The target is a bacterial DNA-binding transcriptional regulator of the ArsR family.

Target sequence: MVVHGSLSDAEIDRVFHALADTTRRDIVTRVLAGEQASISALAARYRMSFAAVQKHVAVLEGAGLVTKQAQGRERIIRGNPERIARARELLSQLEELWKARFSQIDNLFAAPPPQE

Starting minibinder: SLLDRFDSREDMILAFFAANHRLDRIYLAGEGPSASDEEWDSLYDILSALANAFYAEDEEVGLAAERWFEEEYGDDEEAWLREGRALIRRVQ

In silico complex, binder last:
């Protein structure tokens, strides 16, 4: 069992699974930027049913990347900065192993998403 | 627990889709005045619990339930709404 700042193998699997979707990456990007995203606002933004949005949010929440918070009739999605920082640290660790062993580390990481 | 009030995963996925449909009507189809605050809070509690049960730890659980739902009901929206709404009323 890993304590403070480390992810178990199952937690890592859930994080990468959660991020292997364009919509879920967009949701995470917006909440990292400080945008308060409600379930209803996400449904309207992506032109999805509440069922589709709830599925995406549940996957993100299971990965520890977001939480839901009640605010009146709305449910607000908030980013989990600690989990996001830990995911970044894992990717940084893989990059460091590549640098220590090989000069060509690009094959270990996917390119960043295109800018919009 | 709220989840213990359902007899099966089949009943749960029915309730999940029926509750989402009701929220879609409230938010997207303009039926907000027809819902009390109590109904609204209850629908969200049901949806949150079911979404987490189906998708939070192992998304395949939810995907399998969705496949069953699609095979069982397909285009028969009236049937799954009627049955799903009855299930929701039992847990409310």
């Amino acid at each position: 069992m890993v304590v403070h700042g480390s992810l178990s193998d199952a937690e890592i699997d859930r994080v990468f699974h959660a991020l292997a979707d364009t919509t879920r990456r967009d949701i995470v990007t917006r909440v990292l930027a400080g945008e308060q995203a409600s379930i209803s606002a996400l449904a309207a933004r992506y032109r999805m049913s509440f069922a589709a949005v709830q599925k995406h949010v549940a996957v993100l929440e299971g990965a520890g990347l977001v939480t839901k918070q009640a605010q009146g009739r709305e449910r607000i999605i908030r980013g989990n900065p600690e989990r996001i920082a830990r995911a970044r640290e894992l990717l940084s660790q893989l990059e460091e192993l590549w640098k220590a062993r090989f000069s060509q580390i690009d094959n270990l990481f996917a390119a960043p998403p295109p800018q919009e | 627990s709220l989840l213990d009030r359902f007899d099966s995963r089949e009943d749960m996925i029915l309730a999940f889709f029926a509750a989402n449909h009701r929220l879609d009507r409230i938010y997207l189809a303009g039926e907000g005045p027809s819902a009390s605050d109590e109904e609204w809070d209850s629908l969200y509690d049901i949806l949150s619990a079911l979404a987490n049960a189906f998708y939070a730890e192992d998304e395949e659980v939810g995907l399998a339930a969705e496949r069953w739902f699609e095979e069982e009901y397909g285009d028969d929206e009236e049937a799954w709404l009627r049955e799903g709404r009855a299930l929701i009323r039992r847990v409310q």

All structures here are computer models, and all effects on binding are predictions drawn from their interfaces, not measurements.

Is predicted binding worse or better with W40I and Y44F? Neither; it is about unchanged. Both substitutions sit in the binder's second helix. Isoleucine rests against target R73 as tryptophan did, while phenylalanine, lacking tyrosine's hydroxyl, stays on target R75 and also reaches F50. With the old partners retained, the swaps seem easy to absorb. The starting design remains the template, the best design so far and the basis for the next round.

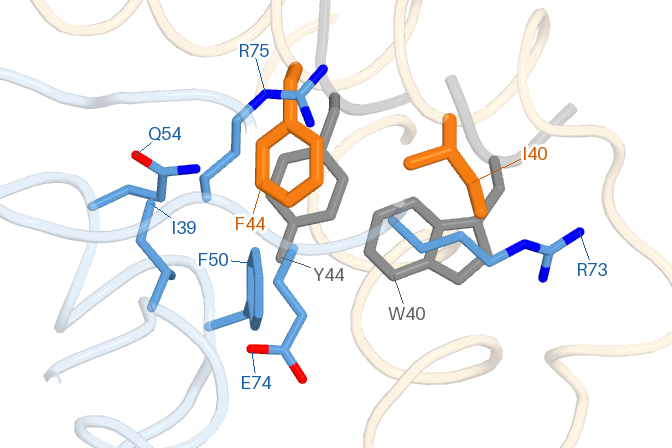
W40I and Y44F near target F50, R73 and R75, with old side chains gray, new ones orange and target residues blue. Throughout, dashed lines are the polar contacts of just the one model drawn; the text counts only contacts that most of the models share.

Is the pairing of N52Q and Y55F an upgrade? No, more of a sidegrade in the predictions. In helix 2, binder N52 only grazes target A58 and E61; the longer glutamine presses against both and hydrogen bonds to E61. Phenylalanine keeps a ring on target K55. Helix 1 gives up some packing, however, which may cancel the gain. The template stays.

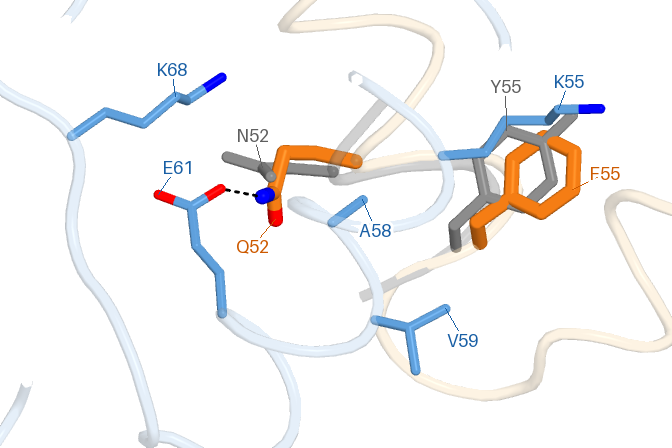
N52Q and Y55F beside target K55, A58 and E61.

Judge the Y44K and L47A variant: does predicted binding drop? No, it climbs sharply. In helix 2, binder Y44 lay against target R75, whereas lysine hydrogen bonds to the backbone of target R73. A flexible, positive side chain may suit this spot beside the target's acidic E74. Alanine, like the leucine before it, only brushes target Q54. The gain comes despite binder Y27 and A35 losing their hydrogen bonds to target R73, and neither substitution can claim it alone. Both enter the template.

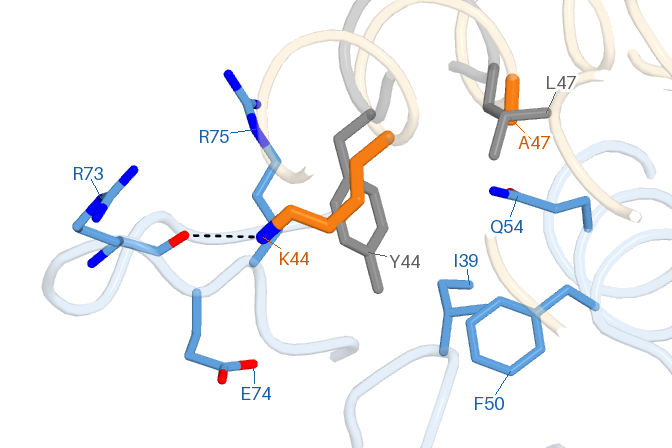
Y44K and L47A with target Q54, R73, E74 and R75.

Do N20F and K44Q make modelled binding worse or better? Much worse. In helix 1, phenylalanine keeps asparagine's contacts with target F50 and A51 and extends to Q54. But binder F16 loses target A51 and Q54, and binder F17 also leaves target A51, suggesting that the new ring crowds its neighbors. Glutamine preserves the bond to target R73's backbone and touches R75, but lacks lysine's charge. Neither is kept.

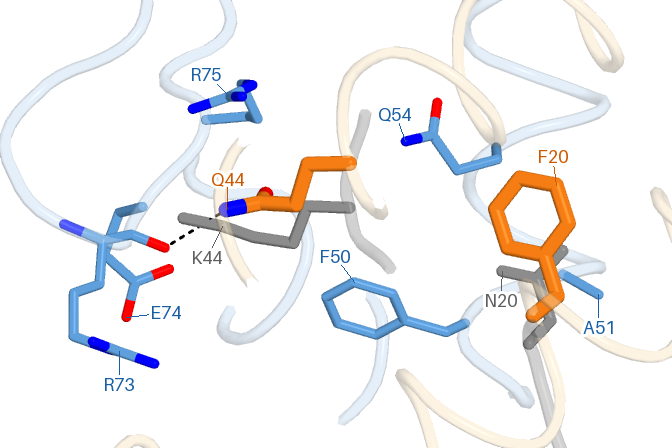
N20F and K44Q among target F50, A51, Q54 and R73.

Are L23F and Y27L an upgrade? No, a predicted downgrade. Both helix 1 positions still lean on target F50, but leucine does not reach target S40 as tyrosine did. That shorter reach could explain the decline, as could the added bulk at binder position 23. The template is unchanged.

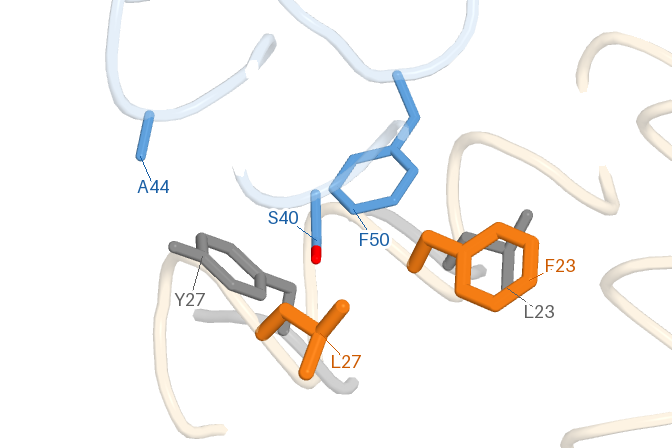
L23F and Y27L next to target S40 and F50.

With F16R and E57R, does expected binding drop? Yes, steeply. Binder F16, in helix 1, normally nestles against target A51, Q54 and K55, while binder E57, in a loop, skims target R14. The variant cannot be placed reliably, so its contacts are unknown. One plausible problem is that both substitutions bring positive charge toward positive target residues. Both are dropped.

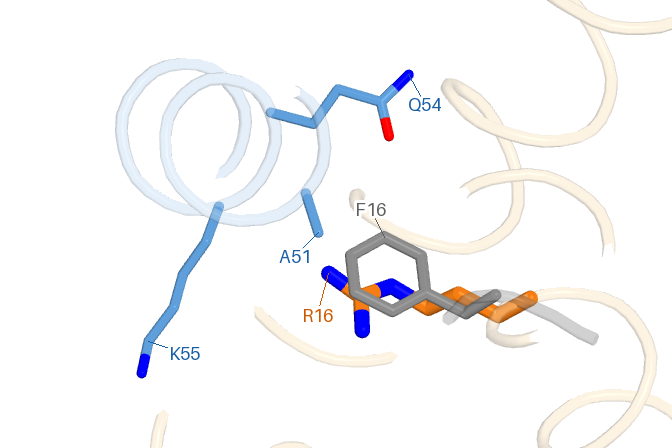
F16R with target A51, Q54 and K55.

Is computed binding worse or better with Y27E and A51T? Far worse. In helix 1, glutamate hydrogen bonds to target S40 and still meets F50, though it offers that ring a charged group in place of an aromatic face. In helix 2, threonine adds target K55 to alanine's contact with Q54. Meanwhile binder F16 loses its hold on target A51, Q54 and K55, perhaps displaced by the branched threonine. The template stands.

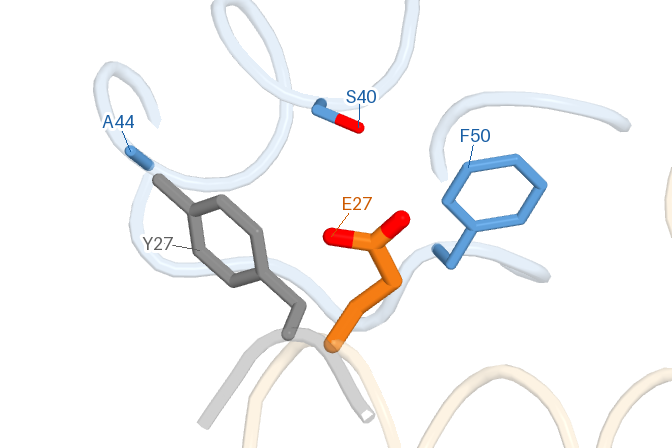
Y27E alongside target S40 and F50.

Is F16I with S48Y an upgrade? No, the prediction is a large downgrade. In helix 2, tyrosine trades serine's hydrogen bond to target K68 for broad packing across target I39, F50, Q54, K68 and R75. Yet isoleucine finds no lasting contact where binder F16 was well seated, and binder F17 and N20 lose packing too. The new surface apparently cannot make up for what is lost, and the pair is set aside.

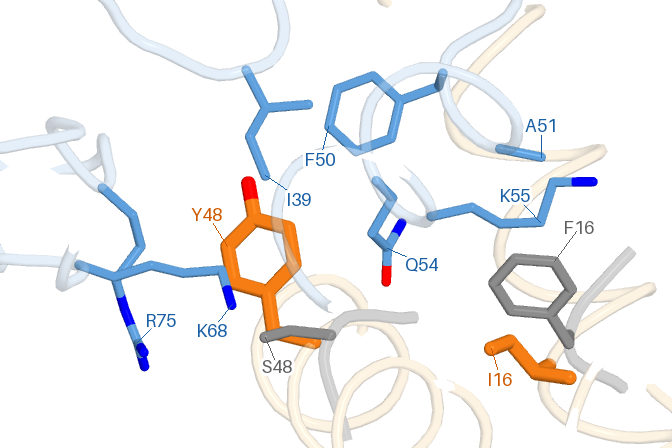
F16I and S48Y amid target F50, Q54, K55, K68 and R75.

Consider A51N with Y55L: does predicted binding drop? Yes, a long way. In the template's second helix, binder A51 sits against target Q54 and binder Y55 against target K55. Asparagine may be too large for the first site, and leucine lacks a flat ring to lay along the lysine. With no trustworthy arrangement of the variant complex, these remain guesses. Neither substitution carries forward.

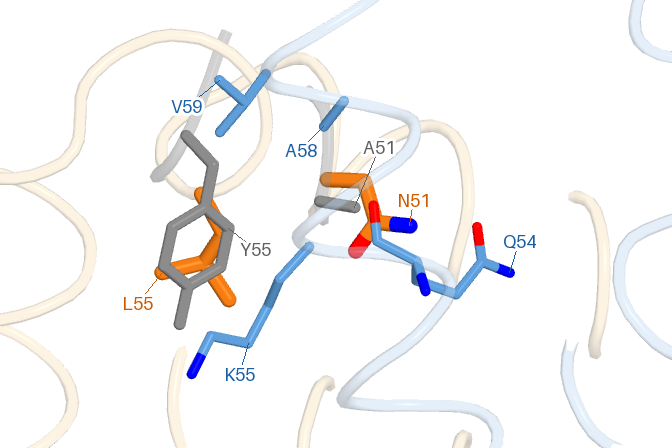
A51N and Y55L laid onto the template's pose, near target Q54, K55, A58 and V59.

Is binding expected to be worse or better with L23W and A47T? Worse. In helix 1, tryptophan keeps leucine's contact with target F50 and adds I39; in helix 2, threonine turns a faint touch on target Q54 into a hydrogen bond. However, binder D24 loses its packing on target S49 and its bond to F50's backbone, and binder D37 stops packing against target R73. The larger side chains may shift the fit, and the template stays as it is.

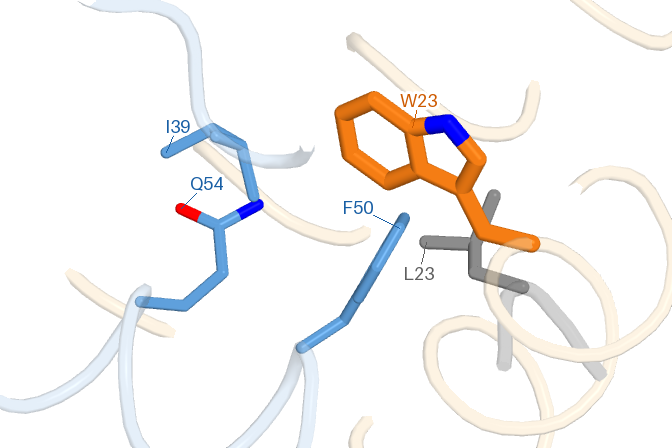
L23W near target I39, F50 and Q54.

Do A19S and Y55F amount to an upgrade? No, a computed sidegrade. Binder position 19, in helix 1, has no consistent target partner as alanine or serine. Phenylalanine again lies on target K55 just as tyrosine does, suggesting that the hydroxyl is dispensable. Neither is adopted.

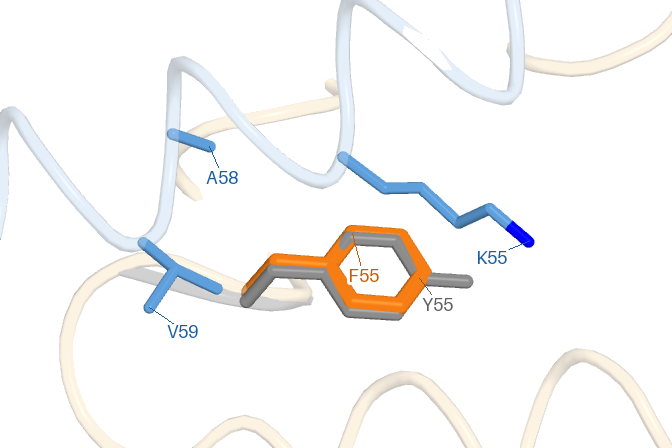
Y55F beside target K55, A58 and V59.

Judge the L23M and D37E variant: does modelled binding drop? No, it holds steady. Methionine, flexible and close to leucine in size, maintains the packing on target F50. In helix 2, glutamate gives up aspartate's salt bridge, backbone hydrogen bond and packing with target R73. The contacts do not explain why that costs so little. The template is retained.

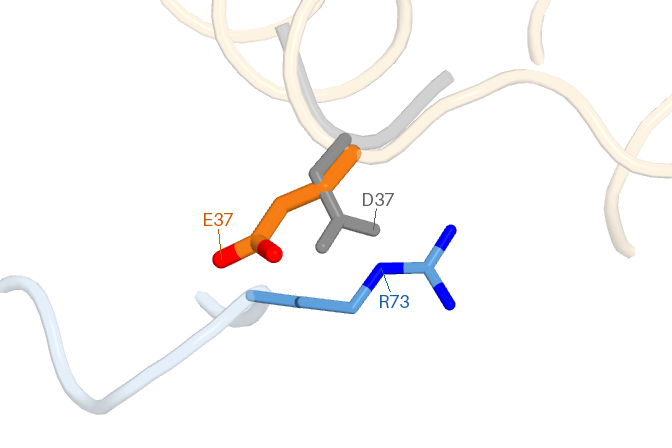
D37E with target R73.

Is predicted binding worse or better with F16I and E59R? Much worse. Binder E59, in helix 3, hydrogen bonds to target H17 and rests on V59. Arginine reverses its charge near target R24, while isoleucine removes the binder's ring from target A51, Q54 and K55. Either could hurt, but the model yields no dependable placement to inspect. Both are discarded.

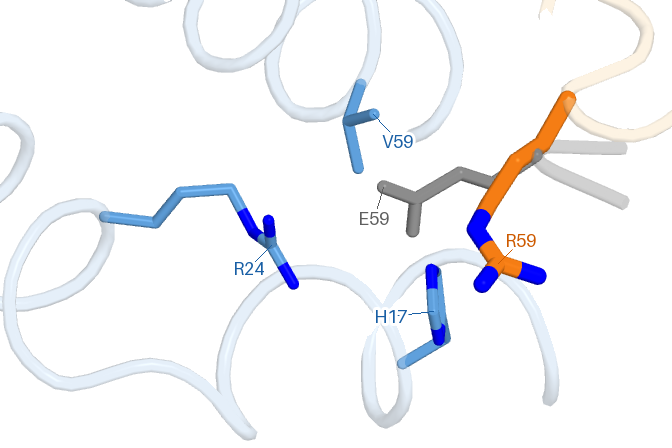
E59R near target H17, R24 and V59.

Is F16V plus A47H an upgrade? No, a large predicted downgrade. Histidine reaches well beyond alanine, packing against target A51 and Q54 and hydrogen bonding to the latter. Valine, though, holds none of binder F16's contacts, and binder F17, N20 and A51 each lose packing. As with S48Y, gains in helix 2 seem unable to rescue a loosened helix 1. The template stands.

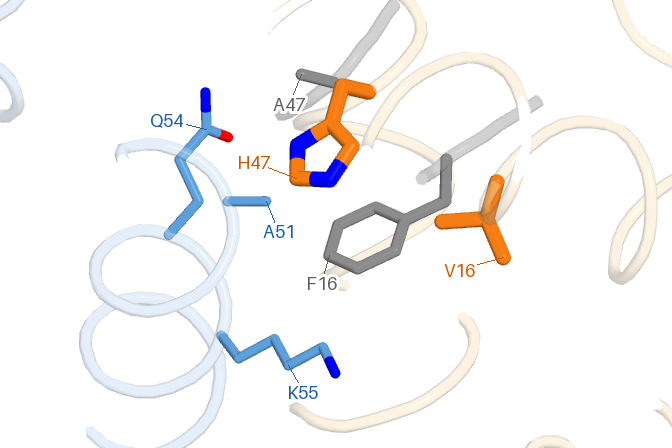
F16V and A47H around target A51, Q54 and K55.

Take A47G with Y55L: does computed binding drop? Yes, heavily. Glycine removes the methyl group near target Q54 and tends to destabilize helices, while leucine takes away the ring on target K55. The variant's position on the target is too uncertain to read contacts from. Both rounds containing Y55L end this way, which casts suspicion on it without isolating it. Neither substitution is kept.

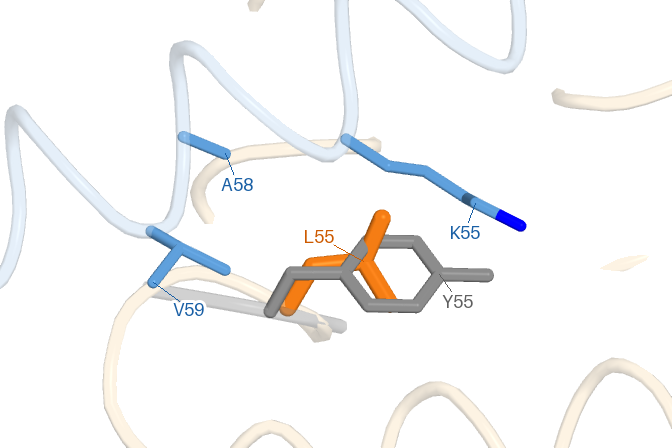
Y55L with target K55, A58 and V59.

Do E38D and E57R leave expected binding worse or better? Neither; it is much the same. Binder position 38, in helix 2, goes from no regular contact to grazing target R73, and loop position 57 skims target R14 with either charge. The tolerance of E57R here points to F16R as the likelier culprit in their shared round. The template does not change.

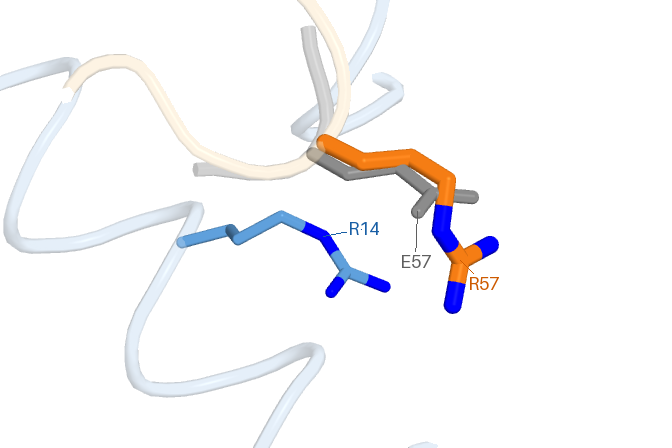
E57R beside target R14.

Are L28K and W40I an upgrade? Yes, a predicted upgrade. In helix 1, leucine had no stable target contact, but lysine hydrogen bonds to the backbone of target M48 and lies against F50, a good use of its polar tip and hydrocarbon stem. In helix 2, isoleucine loses only tryptophan's glancing touch on target F50. The new contacts suggest L28K matters more, though it is not tested alone. Both join the template.

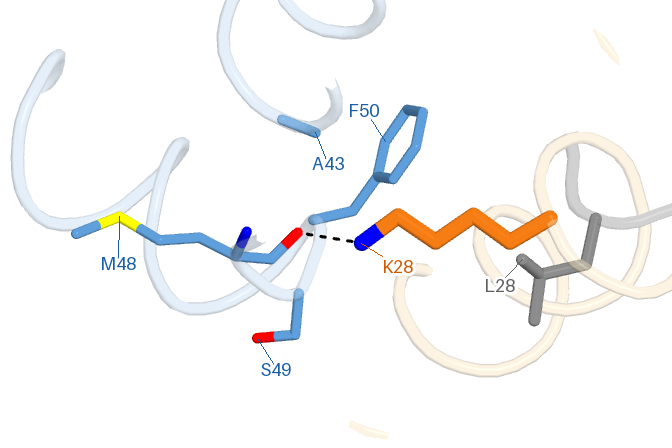
L28K with target M48, S49 and F50.

Judge the F16M and Y27I variant: does predicted binding drop? Yes, it drops. Methionine fails to settle on target A51, Q54 and K55 as phenylalanine did, and isoleucine keeps target F50 but misses S40. Binder F17 also slips off target A51, and binder N20 and K28 off target F50. Hydrophobic character alone seems a poor replacement for this pair of rings, and neither substitution is adopted.

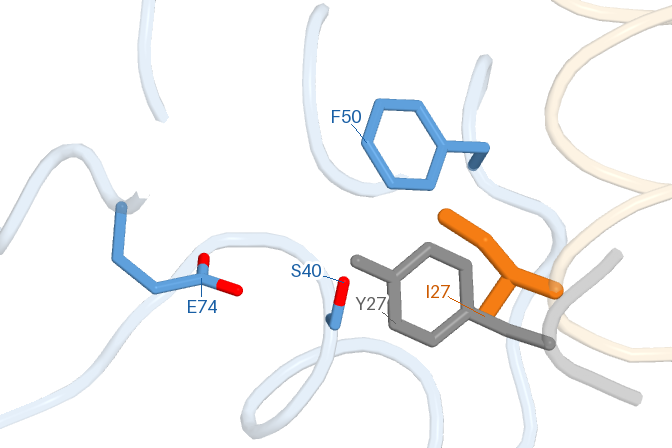
Y27I near target S40, F50 and E74.

The best design overall carries L28K, W40I, Y44K and L47A, and is predicted to bind far better than the start.

Final sequence: SLLDRFDSREDMILAFFAANHRLDRIYKAGEGPSASDEEIDSLKDIASALANAFYAEDEEVGLAAERWFEEEYGDDEEAWLREGRALIRRVQ

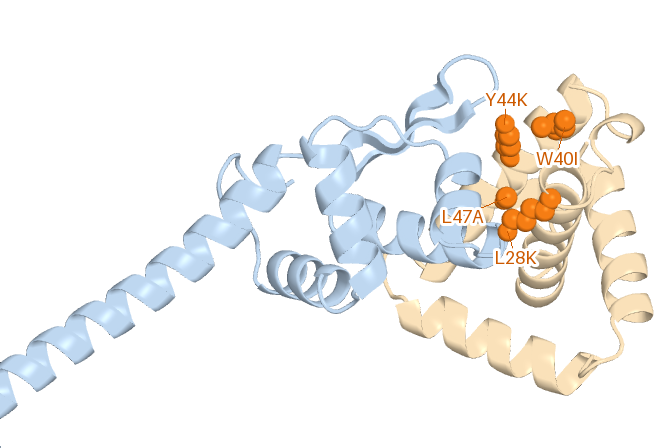
The final complex, with the target pale blue, the binder pale orange, and L28K, W40I, Y44K and L47A as orange spheres.

The predictions favor a binder that fits closely around target F50, A51, Q54 and K55. On the binder, that means phenylalanine at 16: every variant replacing it fares worse, although each carries another substitution too. Tyrosine is favored at 27, reaching target S40 and F50, and either tyrosine or phenylalanine at 55, along target K55. Leucine or methionine suits binder position 23, while small alanines suit 47 and 51, facing target Q54.

Around that core, the favored side chains are polar. Binder K28 and K44 hydrogen bond to the target backbone at M48 and R73, with K44 also pairing with target E74, and binder D24 bonds to the backbone of target F50. In the final model, binder D37, D41, D45 and E66 form salt bridges with the target's basic R73, R75 and K55, though D37 appears replaceable. Binder S48 and N52 hydrogen bond to target K68, and binder E59 to target H17.

The paired substitutions argue against removing the binder's rings at 16, 27 and 55, adding bulk at 20, 23, 47, 48 or 51, or placing glycine at 47 or arginine at 59. Above all, the predictions disfavor new contacts that come at the expense of the first helix's fit against the target.